# Designing an antibody against Pcc1

The binder covers the exposed β-strands of Pcc1, a transcription factor from Stramenopiles, and reaches across to a neighbouring helix and loops. This surface mixes acidic side chains with hydrophobic ones.

Target: MSATHPYECDISLAFPEAVDAAYALETLRVDAELQPDKITRTLAVEGTNLVVHFEATEIRLLRAAVSSFYDMGLLVARTLLEFKE

Starting antibody Fv: VH: DVQLQESGPSLVKPSQTLSLTCSVTGDSVSRNLWSWIRKFPGNRLEYMGYVFSRTTRKYNPSLKSRISITRDTSKNQYYLDLNSVTTEDTATYYCANNYFDYWGQGTLVTVSA VL: DIVLTQSPATLSVTPGNSVSLSCRASQSIGKNLHWYQQKSHESPRLLIKAASESVSGIPSRFSGSGSGTDFTLSINSVETEDFGMYFCQQINNFPSTFGGGTKLEIK

Computed backbone of the complex, before any changes:
């Protein structure tokens, strides 16, 4: 239990192949969090899923980070679809 | 250069809890997903589960509520607790990273009265 | 759980010859399959990831193919250090599962 980062959220994005999830991880990982003392983002591949854990000091930061992540995730998913075609 | 090393007792009595430690170097336990796998006599491998975060952990249903995988980021370690063991839990236990390209050397745990 | 059936259970080969090992899944798993080598008293060694992708440090004589339910690990010109156990692992569905293994031994 983290008293310093009480707001947290877990996200799982499913992909057809494990390599797609790995590519998404590497692409999304380059957008490192600029406020590490206020928000933390951890990414990993589990099977064919990209799993993400967010922790934040404020709900507003958590909401913004999650929203930004979904926007970037949609872009990555579209890019992967175009390259597989 | 990632390295994993299992440690813990080699002999456990039935009905007790099997507790193992995986020590990680070359990577941070807080930044990845970490697994336990075991190999029974007769070469059968079983994926046991993983720990990812404070809230995200997943366990093989075959182990039901007997298994717990936890971590300590300050020591850069993660742990396996398997309670109510029987002789059928005798196996070599491995820790591994989420891509399965780094494995510990394995530790044989025998469950015997 | 997804069952992986490996065949043959044992394969005897003269060094220098080539072999193929089979792994068959009980349902489609795409290309979400890894191959491992394990020698006595050692941990598993990842040989091929995602059915056919190479792994750094693994000799090029190892290759993988297949998708869906049928997968093959090929070893060109088997060397004496290649003898041991070979396992496939599916990572399509949790829990991940492993095949029963193929023992590669000297003829």
């Amino acid at each position: 239990m983290s008293a310093t980062h009480p707001y947290e959220c877990d996200i799982s994005l499913a992909f057809p192949e494990a390599v797609d999830a790995a590519y998404a991880l590497e692409t999304l990982r380059v957008d490192a969090e600029l406020q590490p003392d206020k928000i933390t983002r951890t990414l990993a591949v589990e099977g064919t899923n990209l799993v993400v854990h967010f922790e934040a000091t404020e709900i507003r930061l958590l909401r913004a980070a999650v929203s930004s992540f979904y926007d970037m995730g949609l872009l990555v998913a579209r890019t992967l679809l175009e390259f597989k075609e | 250069d990632v390295q994993l090393q299992e440690s813990g007792p080699s002999l456990v009595k039935p009905s007790q809890t099997l507790s193992l430690t995986c020590s990680v170097t070359g990577d941070s336990v807080s930044r990845n997903l970490w697994s336990w796998i075991r190999k029974f006599p007769g070469n059968r491998l079983e994926y046991m589960g993983y720990v990812f975060s404070r809230t995200t952990r997943k366990y093989n249903p075959s182990l039901k509520s007997r298994i717990s995988i936890t971590r300590d980021t300050s020591k850069n370690q993660y742990y396996l607790d398997l309670n109510s063991v029987t002789t059928e839990d005798t196996a070599t236990y491995y820790c591994a990273n989420n891509y399965f390209d780094y494995w510990g050397q394995g530790t044989l745990v025998t469950v015997s009265a | 759980d997804i069952v992986l059936t490996q065949s043959p259970a044992t394969l005897s080969v003269t060094p220098g010859n080539s072999v193929s090992l089979s792994c068959r899944a009980s349902q489609s798993i795409g290309k979400n399959l890894h191959w491992y080598q394990q020698k006595s008293h050692e941990s598993p060694r990842l040989l091929i990831k995602a059915a056919s992708e190479s792994v750094s440090g693994i000799p090029s004589r190892f290759s993988g193919s297949g998708s869906g339910t049928d997968f093959t690990l090929s070893i060109n010109s088997v060397e004496t250090e290649d003898f041991g156990m070979y396992f496939c692992q599916q990572i399509n569905n949790f829990p991940s599962t492993f095949g029963g293994g193929t023992k590669l031994e000297i003829k």

Residues are numbered sequentially along each chain, and binder residues are marked heavy or light. All structures and binding effects here are computed, and none has been tested experimentally.

## Heavy L33F/R54K/T55S

Problem: Is heavy L33F/R54K/T55S predicted to improve on the starting design or to regress?

Solution: A large regression. Originally, heavy Leu33 packs against target Glu46, heavy Arg54 forms salt bridges with target Glu8 and Glu55, and heavy Thr55 hydrogen-bonds to target Asp10. The variant cannot be placed reliably, and no single mutation can be blamed.

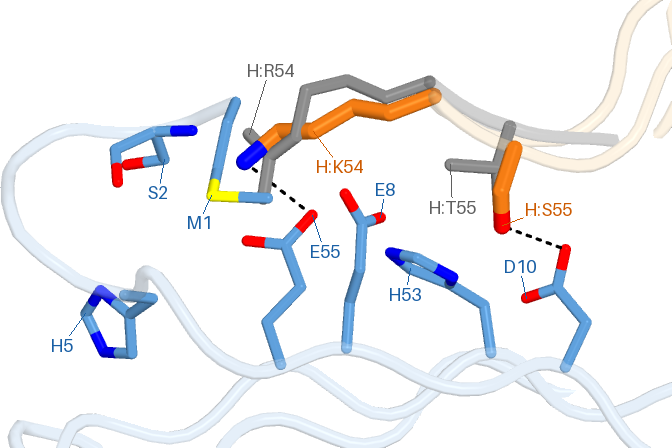
Heavy R54K/T55S near target Glu8, Asp10 and Glu55, with old side chains gray, new ones orange and target residues blue. These views use one predicted model apiece and draw its polar contacts as dashes; the description keeps to bonds found in a majority of the models.

## Heavy R54M

Problem: Does heavy R54M favour or disfavour predicted binding?

Solution: It disfavours binding. Methionine only grazes target Ser2 and Glu8. It is long but uncharged, so losing arginine's salt bridges probably explains the decline.

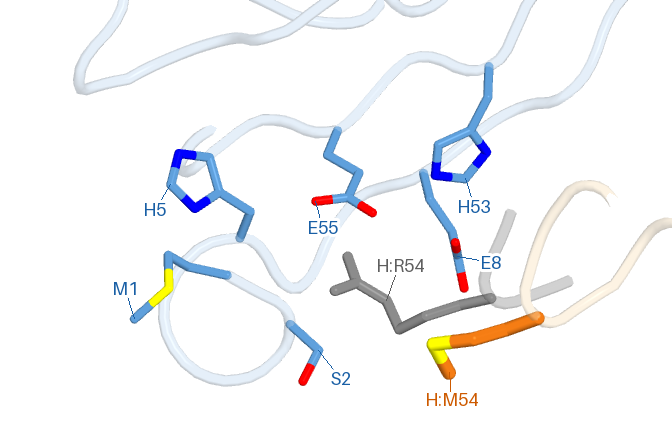
Heavy R54M near target Ser2, Glu8 and Glu55.

## Heavy Y50K

Problem: In the model, does heavy Y50K tighten or loosen the complex?

Solution: It loosens it greatly. Heavy Tyr50 lies against target Glu46, and with lysine no dependable pose emerges. The ring's broad packing surface may matter more than an opposite charge.

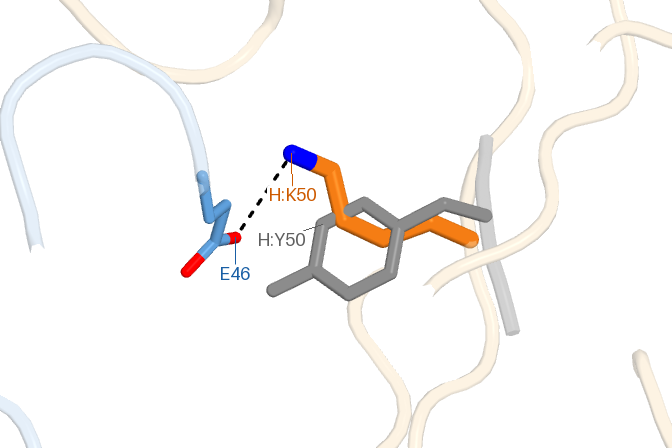
Heavy Y50K beside target Glu46.

## Heavy L33R

Problem: If built, would heavy L33R be expected to outbind the running best?

Solution: Probably not; it would fall far short. Leucine's packing on target Glu46 gives way to an uncertain complex. Arginine, like the phenylalanine tried earlier, may be too large here.

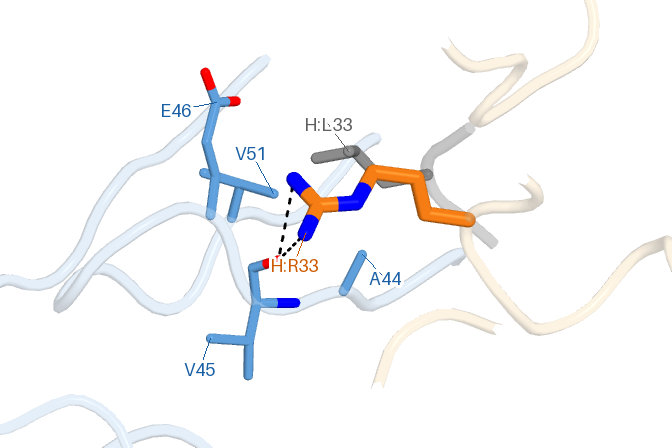
Heavy L33R near target Ala44, Glu46 and Val51.

## Heavy S53Y

Problem: Is heavy S53Y a predicted improvement or regression?

Solution: A large regression. Heavy Ser53 rests against target His53, while the tyrosine variant finds no convincing placement. A bulky ring plausibly crowds the strand surface.

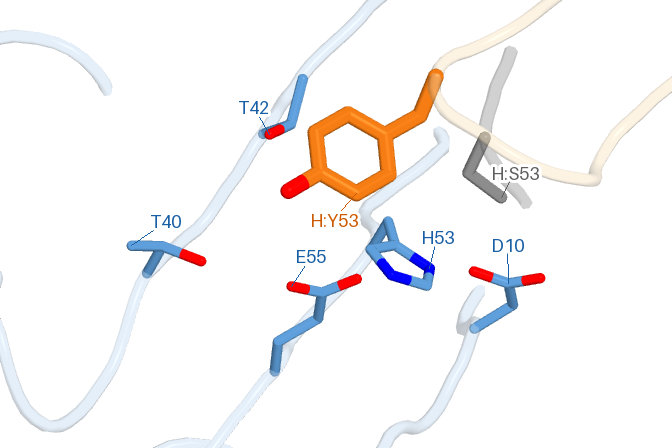
Heavy S53Y near target Asp10, Thr42 and His53.

## Heavy R54S/T56I

Problem: Is heavy R54S/T56I expected to favour or disfavour binding?

Solution: It disfavours binding. Heavy Ser54 hydrogen-bonds to target Glu8 but cannot form arginine's salt bridges. Heavy Ile56 packs on target Asp10, where threonine made a hydrogen bond. Either loss could contribute.

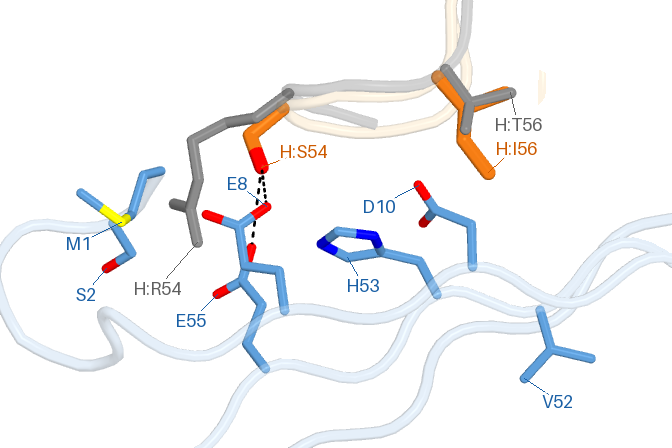
Heavy R54S/T56I near target Glu8, Asp10 and Glu55.

## Light K31S/N32D/N92K

Problem: Does light K31S/N32D/N92K tighten or loosen the modelled complex?

Solution: It tightens it, and becomes the running best. Light Ser31 keeps the backbone hydrogen bond to target Glu17 and adds side-chain bonding. Light Asp32 still bonds to the target Ala18 backbone, but trades asparagine's contacts with target Pro16 and Thr48 for packing on Glu17.

Light Lys92 bonds to the target Pro16 backbone, a residue that asparagine only brushed. This rearranged polar network may explain the gain, though the credit cannot be divided.

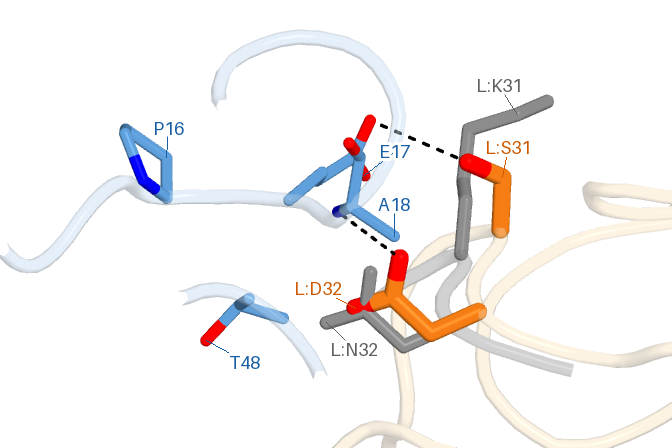
Light K31S/N32D beside target Pro16, Glu17 and Ala18.

## Heavy F52W with light I91Q/K92L

Problem: Would heavy F52W with light I91Q/K92L be expected to beat the running best?

Solution: Probably not; it would trail badly. Heavy Phe52 covers target Thr42, Ala44, Val51, Val52 and His53. Light Ile91 packs on target Ala18, and light Lys92 bonds to target Pro16. The variant has no trustworthy pose, and the larger ring, added polarity or lost hydrogen-bond donor could each be responsible.

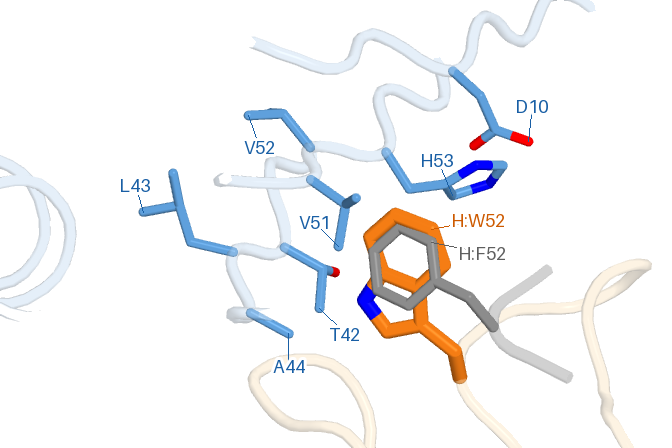
Heavy F52W near target Thr42, Ala44, Val51 and His53.

## Heavy Y50R with light G30K

Problem: Is heavy Y50R with light G30K predicted to be an improvement or a regression?

Solution: A regression, despite added contacts. Heavy Arg50 retains packing on target Glu46 and forms a salt bridge with it, as does heavy Lys58. Light Lys30 packs on target Glu17, which glycine scarcely reached. Heavy Leu33 and Thr55 gain packing on target Val51 and Glu8, respectively. These contacts do not explain the decline, though heavy Y50K also suggests that tyrosine is hard to replace.

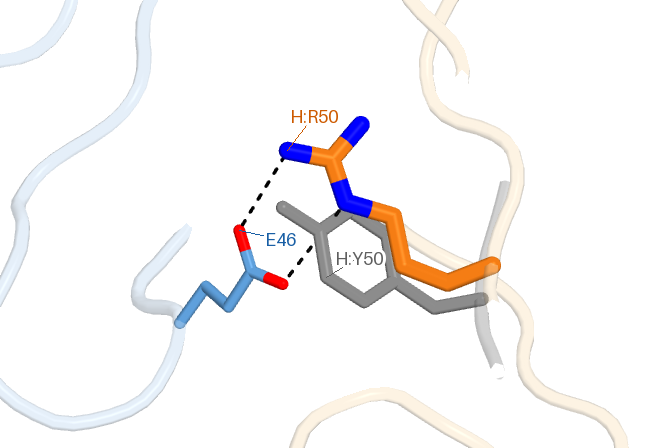
Heavy Y50R beside target Glu46.

## Heavy S30T/N98F

Problem: Does heavy S30T/N98F favour or disfavour computed binding?

Solution: It strongly disfavours binding. Heavy Ser30 skims target Thr42, and heavy Asn98 hydrogen-bonds to the target Val45 backbone. After mutation, the binder's position is unresolved. Phenylalanine may be too bulky at the strand edge, but its effect is not isolated.

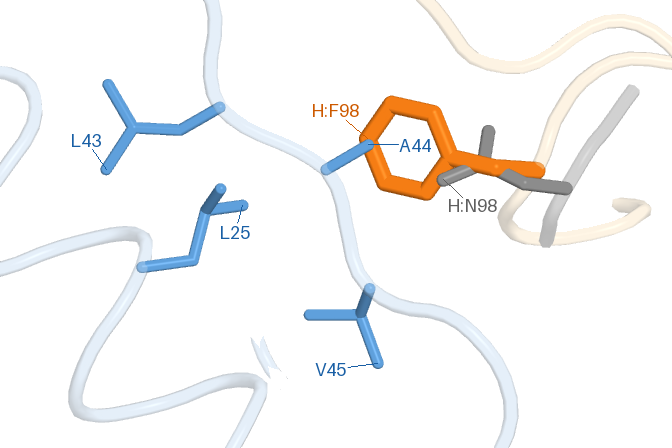
Heavy N98F near target Leu25, Ala44 and Val45.

## Heavy R31E/F52R with light K92N

Problem: Does heavy R31E/F52R with light K92N tighten or loosen the predicted complex?

Solution: It loosens it greatly, leaving no reliable pose. Heavy Arg31 only brushed target Thr42 and Leu43, whereas light Lys92 bonded to target Pro16. Putting a charge on the largely hydrophobic patch under heavy Phe52 is a plausible cause, though the other mutations may contribute.

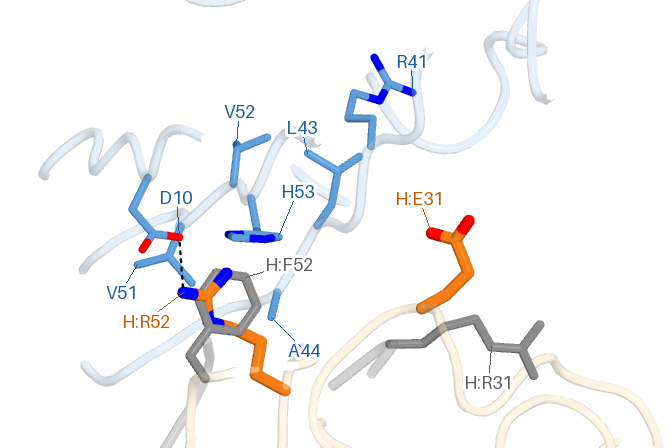
Heavy R31E/F52R near target Leu43, Ala44, Val51 and His53.

## Heavy T56N

Problem: If built, would heavy T56N be expected to outbind the running best?

Solution: Most likely, yes, and it is carried forward. Threonine's hydrogen bond to target Asp10 disappears, and asparagine makes only glancing contact with Asp10 and target Val51. The contacts do not explain the gain, but that bond appears dispensable.

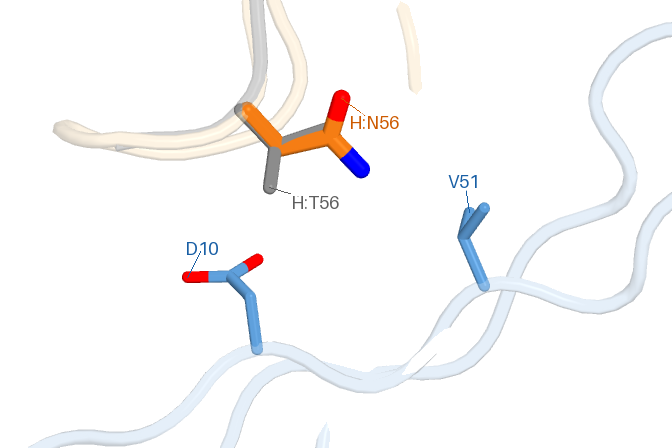
Heavy T56N near target Asp10 and Val51.

## Heavy R31D with light I91V

Problem: Is heavy R31D with light I91V a predicted improvement or regression?

Solution: A regression. Heavy Asp31, like arginine, hardly meets target Thr42 and Leu43. Light Val91 merely grazes target Ala18, Gly47 and Thr48, whereas the longer isoleucine packed on Ala18. Lost packing may be the cost, as may extra negative charge near an acidic target.

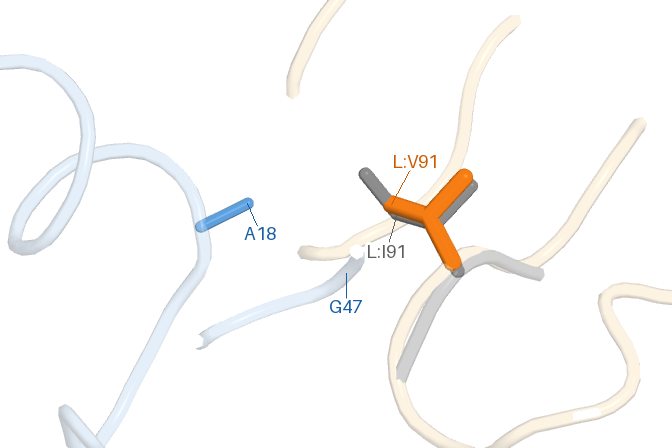
Light I91V near target Ala18 and Gly47.

## Heavy N98P with light G30K

Problem: Is heavy N98P with light G30K expected to favour or disfavour binding?

Solution: It favours binding, and both mutations join the running best. Heavy Pro98 gives up the hydrogen bond to target Val45 and has no lasting target contact. However, heavy Tyr99 gains packing on target Ala22 and Leu25, and heavy Leu33 on target Ala44. Light Lys30 again packs on target Glu17.

Proline may shape the loop to present heavy Tyr99 to the helix, but neither mutation is tested alone.

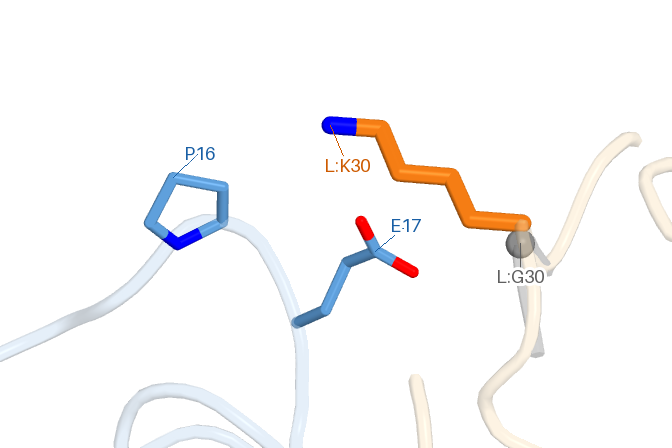
Light G30K beside target Pro16 and Glu17.

## Light D32M

Problem: In the model, does light D32M tighten or loosen the complex?

Solution: It loosens it greatly. Light Asp32 packs on target Glu17 and Ala18 and bonds to the Ala18 backbone, despite sharing Glu17's negative charge. Methionine removes that repulsion, yet yields no credible pose. The site probably needs a short hydrogen-bonding side chain, such as aspartate or asparagine.

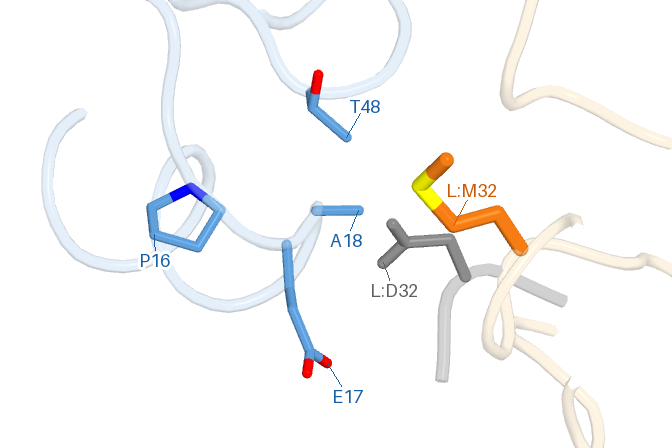
Light D32M near target Pro16, Glu17 and Ala18.

## What this target wants

The best design carries heavy T56N/N98P and light G30K/K31S/N32D/N92K. It is predicted to bind far better than the start, with a confidently modelled interface.

Final design: VH: DVQLQESGPSLVKPSQTLSLTCSVTGDSVSRNLWSWIRKFPGNRLEYMGYVFSRTNRKYNPSLKSRISITRDTSKNQYYLDLNSVTTEDTATYYCANPYFDYWGQGTLVTVSA VL: DIVLTQSPATLSVTPGNSVSLSCRASQSIKSDLHWYQQKSHESPRLLIKAASESVSGIPSRFSGSGSGTDFTLSINSVETEDFGMYFCQQIKNFPSTFGGGTKLEIK

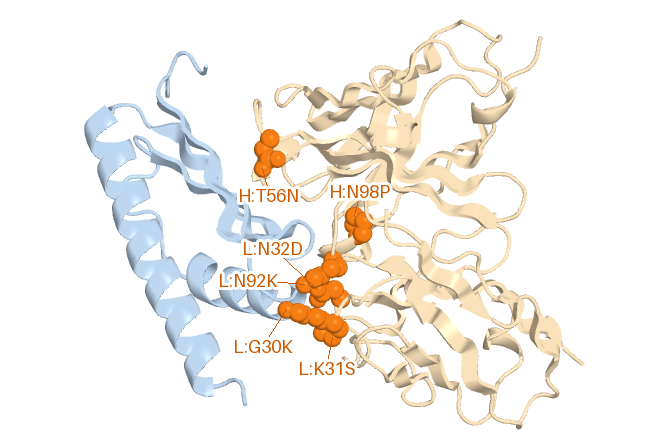
The final complex, with the target pale blue, the binder pale orange and side chains that differ from the start as orange spheres.

On the target's strands, the predictions favour heavy Phe52 over the hydrophobic patch, with heavy Leu33 and Tyr50 packing on target Glu46. They favour small hydroxyl side chains at heavy 53 and 55, bonding to target Asp10, and heavy Arg54 pairing with target Glu8. Heavy Asn56 and Pro98 feature despite little direct contact, while heavy Tyr99 spans target Ala22, Leu25 and Val45.

Around target Pro16, Glu17 and Ala18, the favoured combination is hydrogen bonding from light Ser31, Asp32 and Lys92, with packing from light Lys30 and Ile91.

The predictions argue against bulk at heavy 33 or 53, uncharged replacements for heavy Arg54, and a long nonpolar side chain at light 32. They also discourage replacing heavy Leu33 or Tyr50 with a positive charge merely because target Glu46 is nearby.